# Mutating a helical minibinder against a PTS sorbose subfamily IIB component

Target, a PTS system sorbose subfamily IIB component from the Terrabacteria group: MDKIGHVRIDDRLIHGQIVASWISVLGCNTIVVADDKAAGDPLQSMLLEMAVPPGIKLKILKVADAAAWLNSPEAERPRTLVVLRDVVSALALVDQGVELDEINVGNVSANPKKTKYSKSVWLDEQDIENFRSLRDKGIYLEVRVVPSEKGTDLFSMVK

Starting binder, 68 residues: SSLIEITKELIKIVKKAIKETEREIDKADKEGASKEYEWILHKILDALLIIENVLEFILRKLEEIANQ

The two are predicted to dock like this:
């Protein structure tokens, strides 16, 4: 199967200008939000639909359904941006049989109970364990907010 | 129409607020502000980004109506 165009963790999910810049650079025509909460919430779904640029297909799916679609013949994988709320959803996607070489760590929100590793990446021990599980599966975790930014290996920051 | 103009003005205000909040986050990051202060700034940014998305959507719909 062809590789997915881009897979991003961003707890804001779809954030206008940032998502638009990624779509433009990657040449994506489809966004898949793989998130159980958003898929089950009509208000969140409506807000996400409002955030998507015109001409882009949006799928808001539970993680298991997103995995099934991504592995189906219908998926235009190189033209697809997959957005995940958090590392738990990323693990769930991989556990459902989606093969990934890389995940972009775009935003892991500030939280007073977590350790700050950068402006956009705040992690606790469970987060680090979950990211380590992804790395141990051969997945590269790249911290990068926008396409013009130089990416940083998450595990060079965590040590 | 006046609704289109009002919506454009609101978008301008929200974009300015976003830029100011991002500037405050950068300052807080560089100066090592408390985790609680940075958290509040990020929550403000989260809210402003949602408002911007909704206003941009409203503007697109108003412009579609005006072009009919």
């Amino acid at each position: 199967m062809d590789k997915i165009g881009h897979v991003r963790i961003d707890d804001r999910l779809i954030h206008g200008q940032i998502v638009a810049s990624w779509i433009s650079v990657l040449g994506c025509n489809t966004i898949v939000v793989a998130d159980d909460k958003a898929a089950g919430d009509p208000l969140q779904s409506m807000l996400l639909e409002m955030a998507v640029p015109p001409g882009i297909k949006l799928k808001i799916l539970k993680v298991a359904d997103a995995a099934a679609w991504l592995n189906s013949p219908e998926a235009e994988r190189p033209r697809t941006l997959v957005v995940l709320r958090d590392v738990v959803s990323a693990l769930a996607l991989v556990d459902q049989g989606v093969e990934l070489d890389e995940i972009n760590v775009g935003n892991v929100s500030a939280n007073p109970k977590k350790t700050k590793y950068s402006k956009s990446v705040w992690l606790d021990e469970q987060d680090i364990e979950n990211f380590r599980s992804l790395r141990d599966k051969g997945i590269y975790l790249e911290v990068r907010v926008v396409p013009s930014e130089k990416g940083t290996d998450l595990f060079s920051m965590v040590k | 129409s006046s609704l289109i103009e009002i919506t454009k003005e609101l978008i301008k205000i929200v974009k300015k607020a976003i830029k100011e909040t991002e500037r405050e986050i950068d300052k807080a990051d560089k100066e090592g502000a408390s985790k609680e202060y940075e958290w509040i700034l990020h929550k403000i940014l989260d809210a402003l980004l949602i408002i911007e998305n909704v206003l941009e959507f409203i503007l697109r719909k108003l412009e579609e109506i005006a072009n009919q």

The modelled site combined a basic region of the target (Arg12, Lys116 and Lys119) with nonpolar surfaces at Pro112, Trp122, Met50 and Ala51. The binder's second helix made most of the contacts, while two aspartates on its first helix paired with the lysines. All structures and changes in binding described here were computed, and none was checked by experiment.

Each design was compared with the parent sequence, meaning the best one up to that point. Mutations always refer to the binder.

## 1. F57M

F57M reduced predicted binding and was discarded. Like the phenylalanine it replaced on helix 2, methionine lay against target Met50, but binder Val54 lost contact with Met50 and binder Arg60 with target Pro54. A flexible chain may have supported this end of the interface less well than a flat ring.

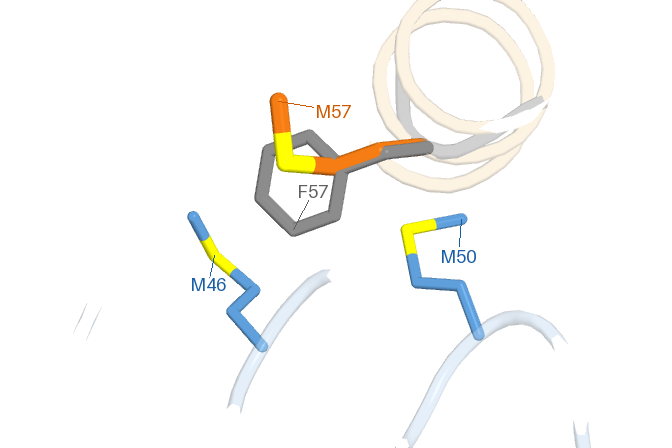
F57M near target Met46 and Met50, with the old binder laid onto the new pose, the old side chain gray, the new one orange and target residues blue. In every panel, a dashed line is a polar contact in that particular model; the description keeps to bonds found in a majority of the models.

## 2. V54W

V54W scored below the parent sequence and was not kept. On helix 2, valine had touched only target Met50, whereas tryptophan also reached Met46 and Leu47. The wider contact did not explain the result, though the bulky indole may have been hard to accommodate.

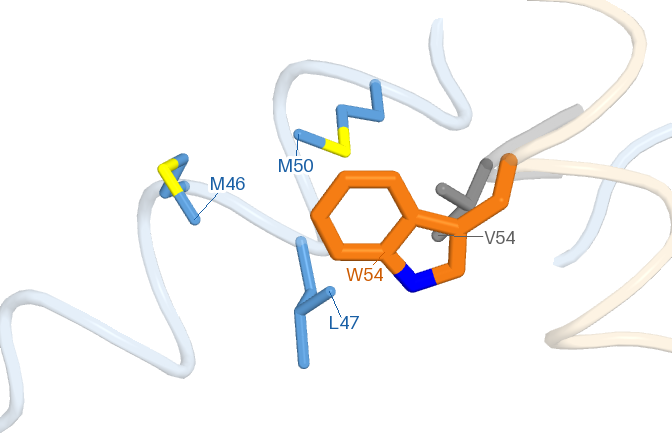
V54W with target Met46, Leu47 and Met50.

## 3. D26Y

With D26Y, predicted binding was weaker, so the parent sequence stood. Asp26 on helix 1 had formed a salt bridge with Lys119 in a target loop, which tyrosine only grazed. Binder Asp46 packed more against target Arg12, apparently too little to offset the lost polar pairing.

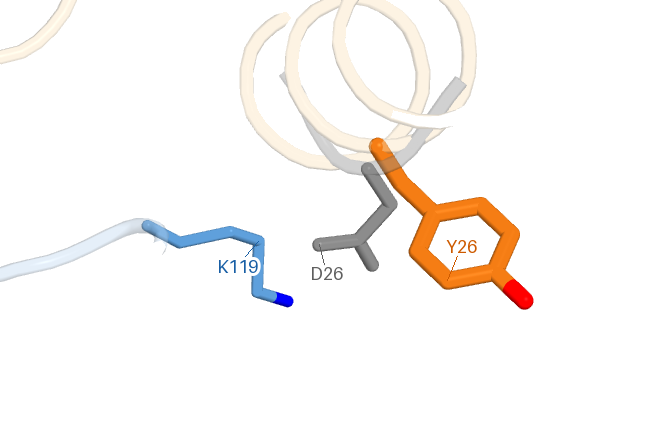
D26Y with target Lys119.

## 4. D26N

D26N left predicted binding essentially unchanged and was not adopted. Asparagine replaced the salt bridge to target Lys119 with a hydrogen bond, while binder Val54 lost its contact with target Met50. A short hydrogen-bond acceptor seemed sufficient here, even without a charge.

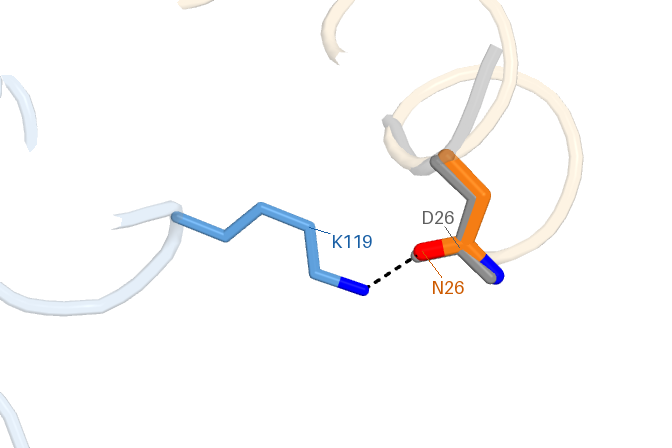
D26N with target Lys119.

## 5. E36R

E36R came out about level with the parent sequence, which was retained. Glu36 on helix 2 had rested against target Pro112, and arginine scarcely reached it. Since the charge was also reversed, neither that contact nor the charge appeared to matter much.

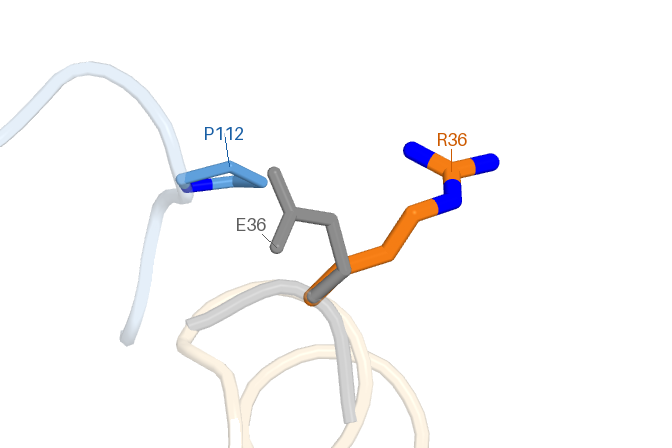
E36R with target Pro112.

## 6. K35V

K35V came out behind in the prediction and was dropped. Lys35 on helix 2 had packed against target Pro112 and Trp122 and hydrogen-bonded to the backbone of Lys114. Valine preserved the packing but had no side-chain donor, so the missing hydrogen bond was the likely cost.

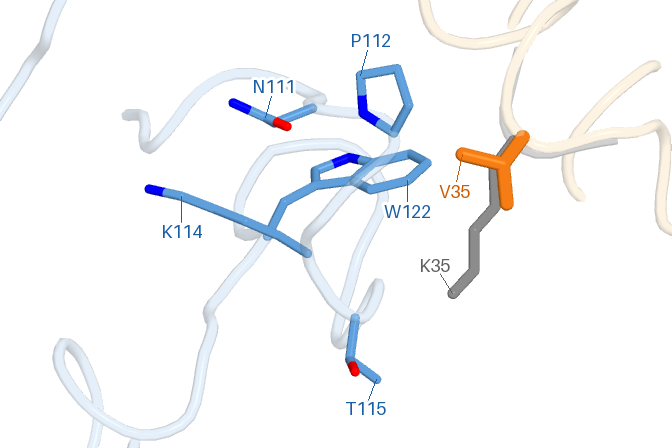
K35V with target Asn111, Pro112, Lys114, Thr115 and Trp122.

## 7. D26P

Predicted binding was reduced by D26P, and Asp26 stayed. Proline gave up the salt bridge to target Lys119 and made no lasting contact. Packing was also lost between binder Asp29 and target Lys119, binder Glu38 and target Lys116, and binder Val54 and target Met50. Lacking a backbone NH, proline may additionally have distorted helix 1.

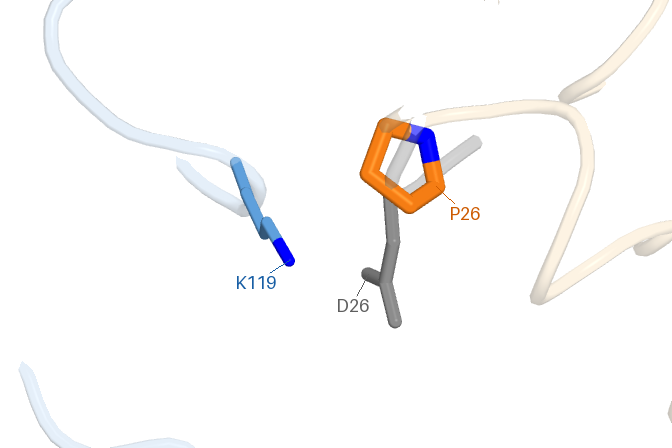
D26P with target Lys119.

## 8. N53D

N53D improved predicted binding and became the new parent sequence. Asn53 on helix 2 had packed against target Ala51. Aspartate kept that contact, added one with His15 and hydrogen-bonded to the backbone of Gly16; binder Asp46 also gained packing against target Arg12. A carboxylate is a strong acceptor for a backbone NH, which plausibly anchored this part of the helix.

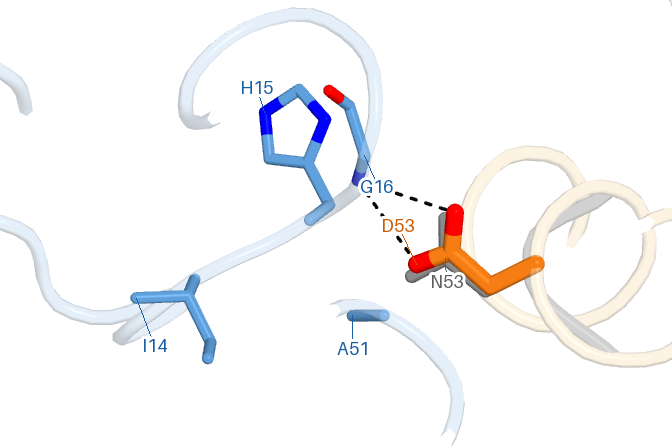
N53D with target Ile14, His15, Gly16 and Ala51.

## 9. F57L

F57L scored far below the new parent sequence and was rejected. Leucine still met target Met50 and added Met46, and binder Ile25 reached target Lys119. However, binder Asp46 and Leu49 stopped packing against target Arg12, and binder Asp53 no longer packed against His15. Exchanging the ring for a branched chain may have shifted helix 2, loosening the middle of the interface.

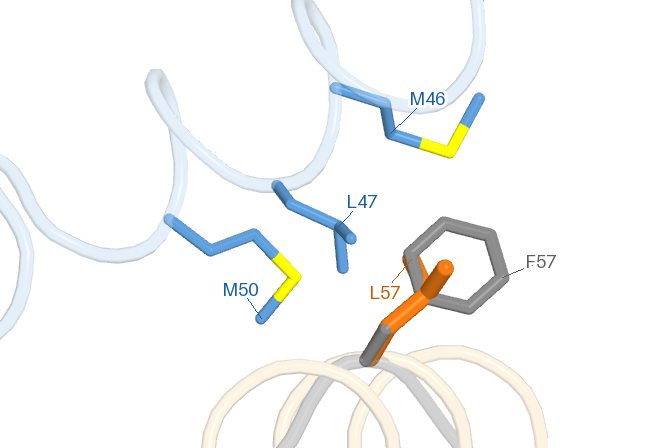
F57L near target Met46, Leu47 and Met50, with the old binder laid onto the new pose.

## 10. F57Y

Predicted binding was about the same with F57Y, so Phe57 remained. Tyrosine lay against target Met50 just as phenylalanine had. Aromatic rings pair well with methionine's polarizable sulfur, which could explain why this substitution was tolerated when methionine and leucine were not.

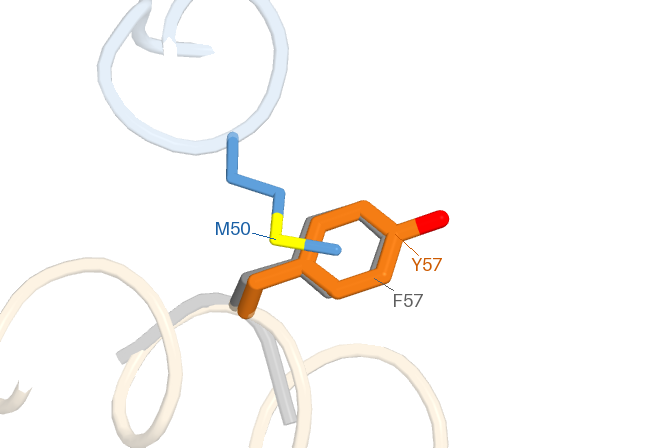
F57Y with target Met50.

## 11. F57D

F57D gave weaker predicted binding and was set aside. Aspartate still touched target Met50, so the contacts alone did not account for the drop. A small, charged group was presumably a poorer partner for that nonpolar side chain than a ring.

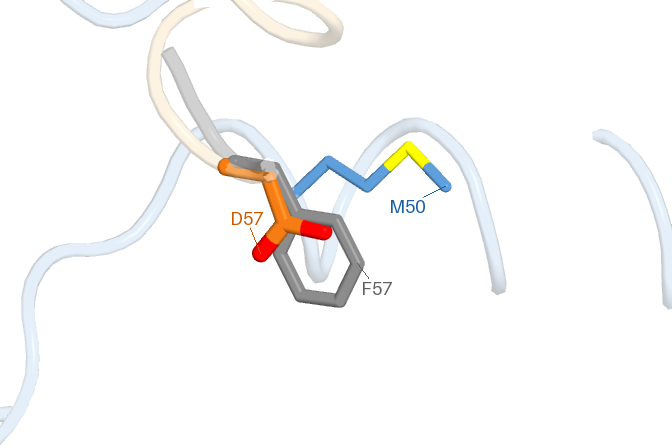
F57D with target Met50.

## 12. K12R

K12R made no clear difference to predicted binding and was not carried forward. Neither lysine nor arginine at this helix 1 position engaged the target consistently, and the swap preserved the positive charge.

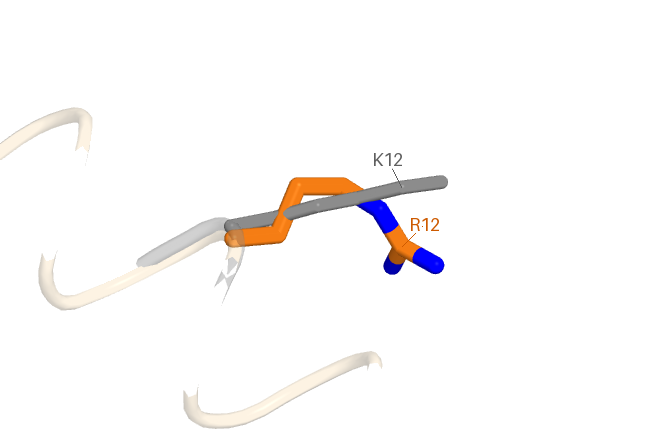
K12R, with no target residue near enough to draw.

## 13. D53L

D53L fell far behind in the prediction, and Asp53 was retained. Leucine packed against target Met50 and Ala51 but lost the His15 contact and the hydrogen bond to Gly16. Packing of binder Asp46 on target Arg12, and of binder Arg60 on target Pro54, also disappeared. Nonpolar contact seemed a poor substitute for the backbone hydrogen bond.

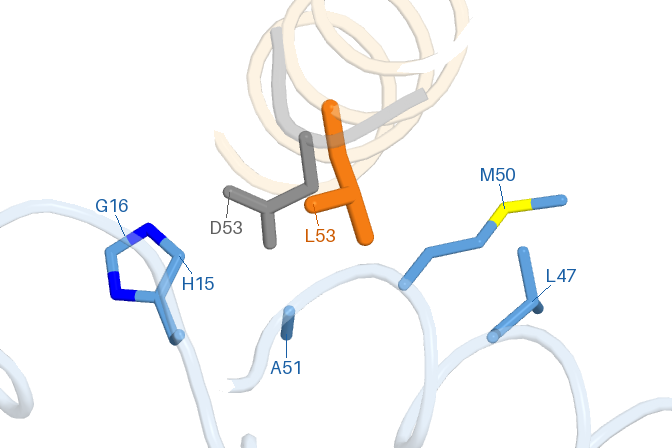
D53L with target His15, Gly16, Leu47, Met50 and Ala51.

## 14. D26Y

D26Y, now made alongside Asp53, again scored below the parent sequence and was discarded. Tyrosine once more only brushed target Lys119, where aspartate had formed a salt bridge. The repeat suggested that the preference for a short polar partner held in both backgrounds.

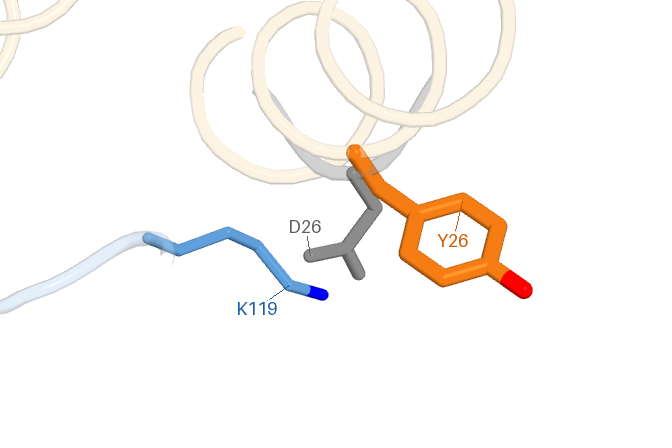
D26Y with target Lys119.

## 15. K16E

With K16E, predicted binding was effectively unchanged, and the parent sequence stood. This helix 1 position had no stable target contact as either lysine or glutamate, which probably explained why reversing its charge mattered so little.

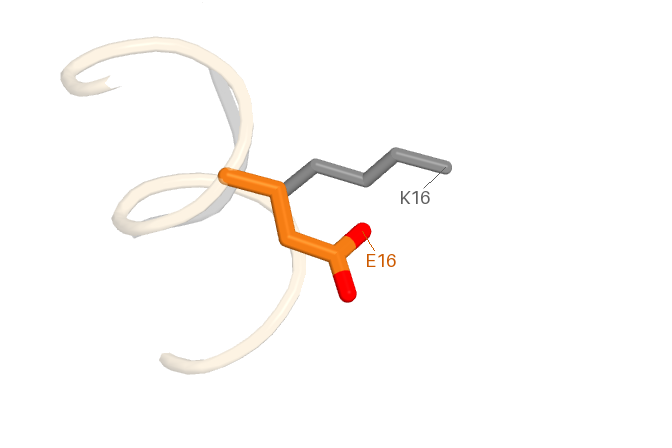
K16E, with no target residue near enough to draw.

## 16. H42N

H42N came out ahead in the prediction and was kept. His42 on helix 2 had packed against Ala110 in a target loop. Asparagine held that contact and added a hydrogen bond to target Arg12, already the salt-bridge partner of binder Asp46. Binder Ile25 also came to rest against target Lys119. The compact amide was probably better placed than the imidazole to accept a hydrogen bond from the arginine.

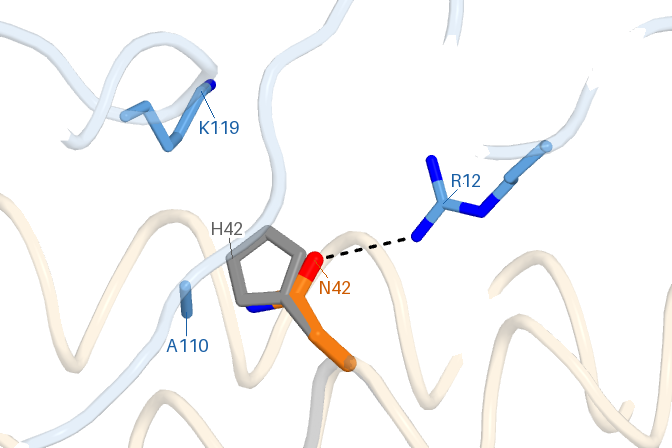
H42N with target Arg12, Ala110 and Lys119.

## The best design

Final sequence: SSLIEITKELIKIVKKAIKETEREIDKADKEGASKEYEWILNKILDALLIIEDVLEFILRKLEEIANQ

Carrying H42N/N53D, this design scored far above the starting binder, and its interface was predicted with confidence. Its model also showed a hydrogen bond from binder Glu52 to target Gln17, which could not be assigned to either mutation.

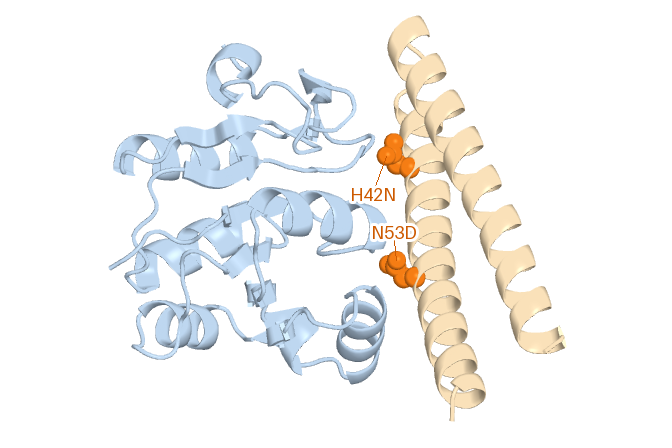
The whole final complex, with the target pale blue, the binder pale orange and the side chains that differ from the start as orange spheres.

## What this target wants from a binder

The predictions favored short, polar side chains at the centre of binder helix 2: aspartate at 53 for the target's Gly16 backbone and His15, and asparagine at 42 for target Arg12. Toward the target's lysine-rich stretch, they favored aspartate or asparagine at binder position 26 for Lys119, and lysine at 35 to pack against Pro112 and Trp122 while bonding to the Lys114 backbone. Against target Met50, they favored phenylalanine or tyrosine at binder position 57, with valine preferred to tryptophan at 54.

Binder Asp29, Glu38 and Asp46 supplied further salt bridges, and Trp39, Leu49 and Arg60 further packing, but none was varied. Binder positions 12, 16 and 36 tolerated the one substitution each received.

The changes to avoid, on these predictions, were losing the ring at 57, adding a bulky ring at 54, and trading the polar contacts at 26, 35 or 53 for nonpolar or aromatic side chains. Touching more target residues did not by itself improve predicted binding; both gains came with a new hydrogen bond from a small side chain.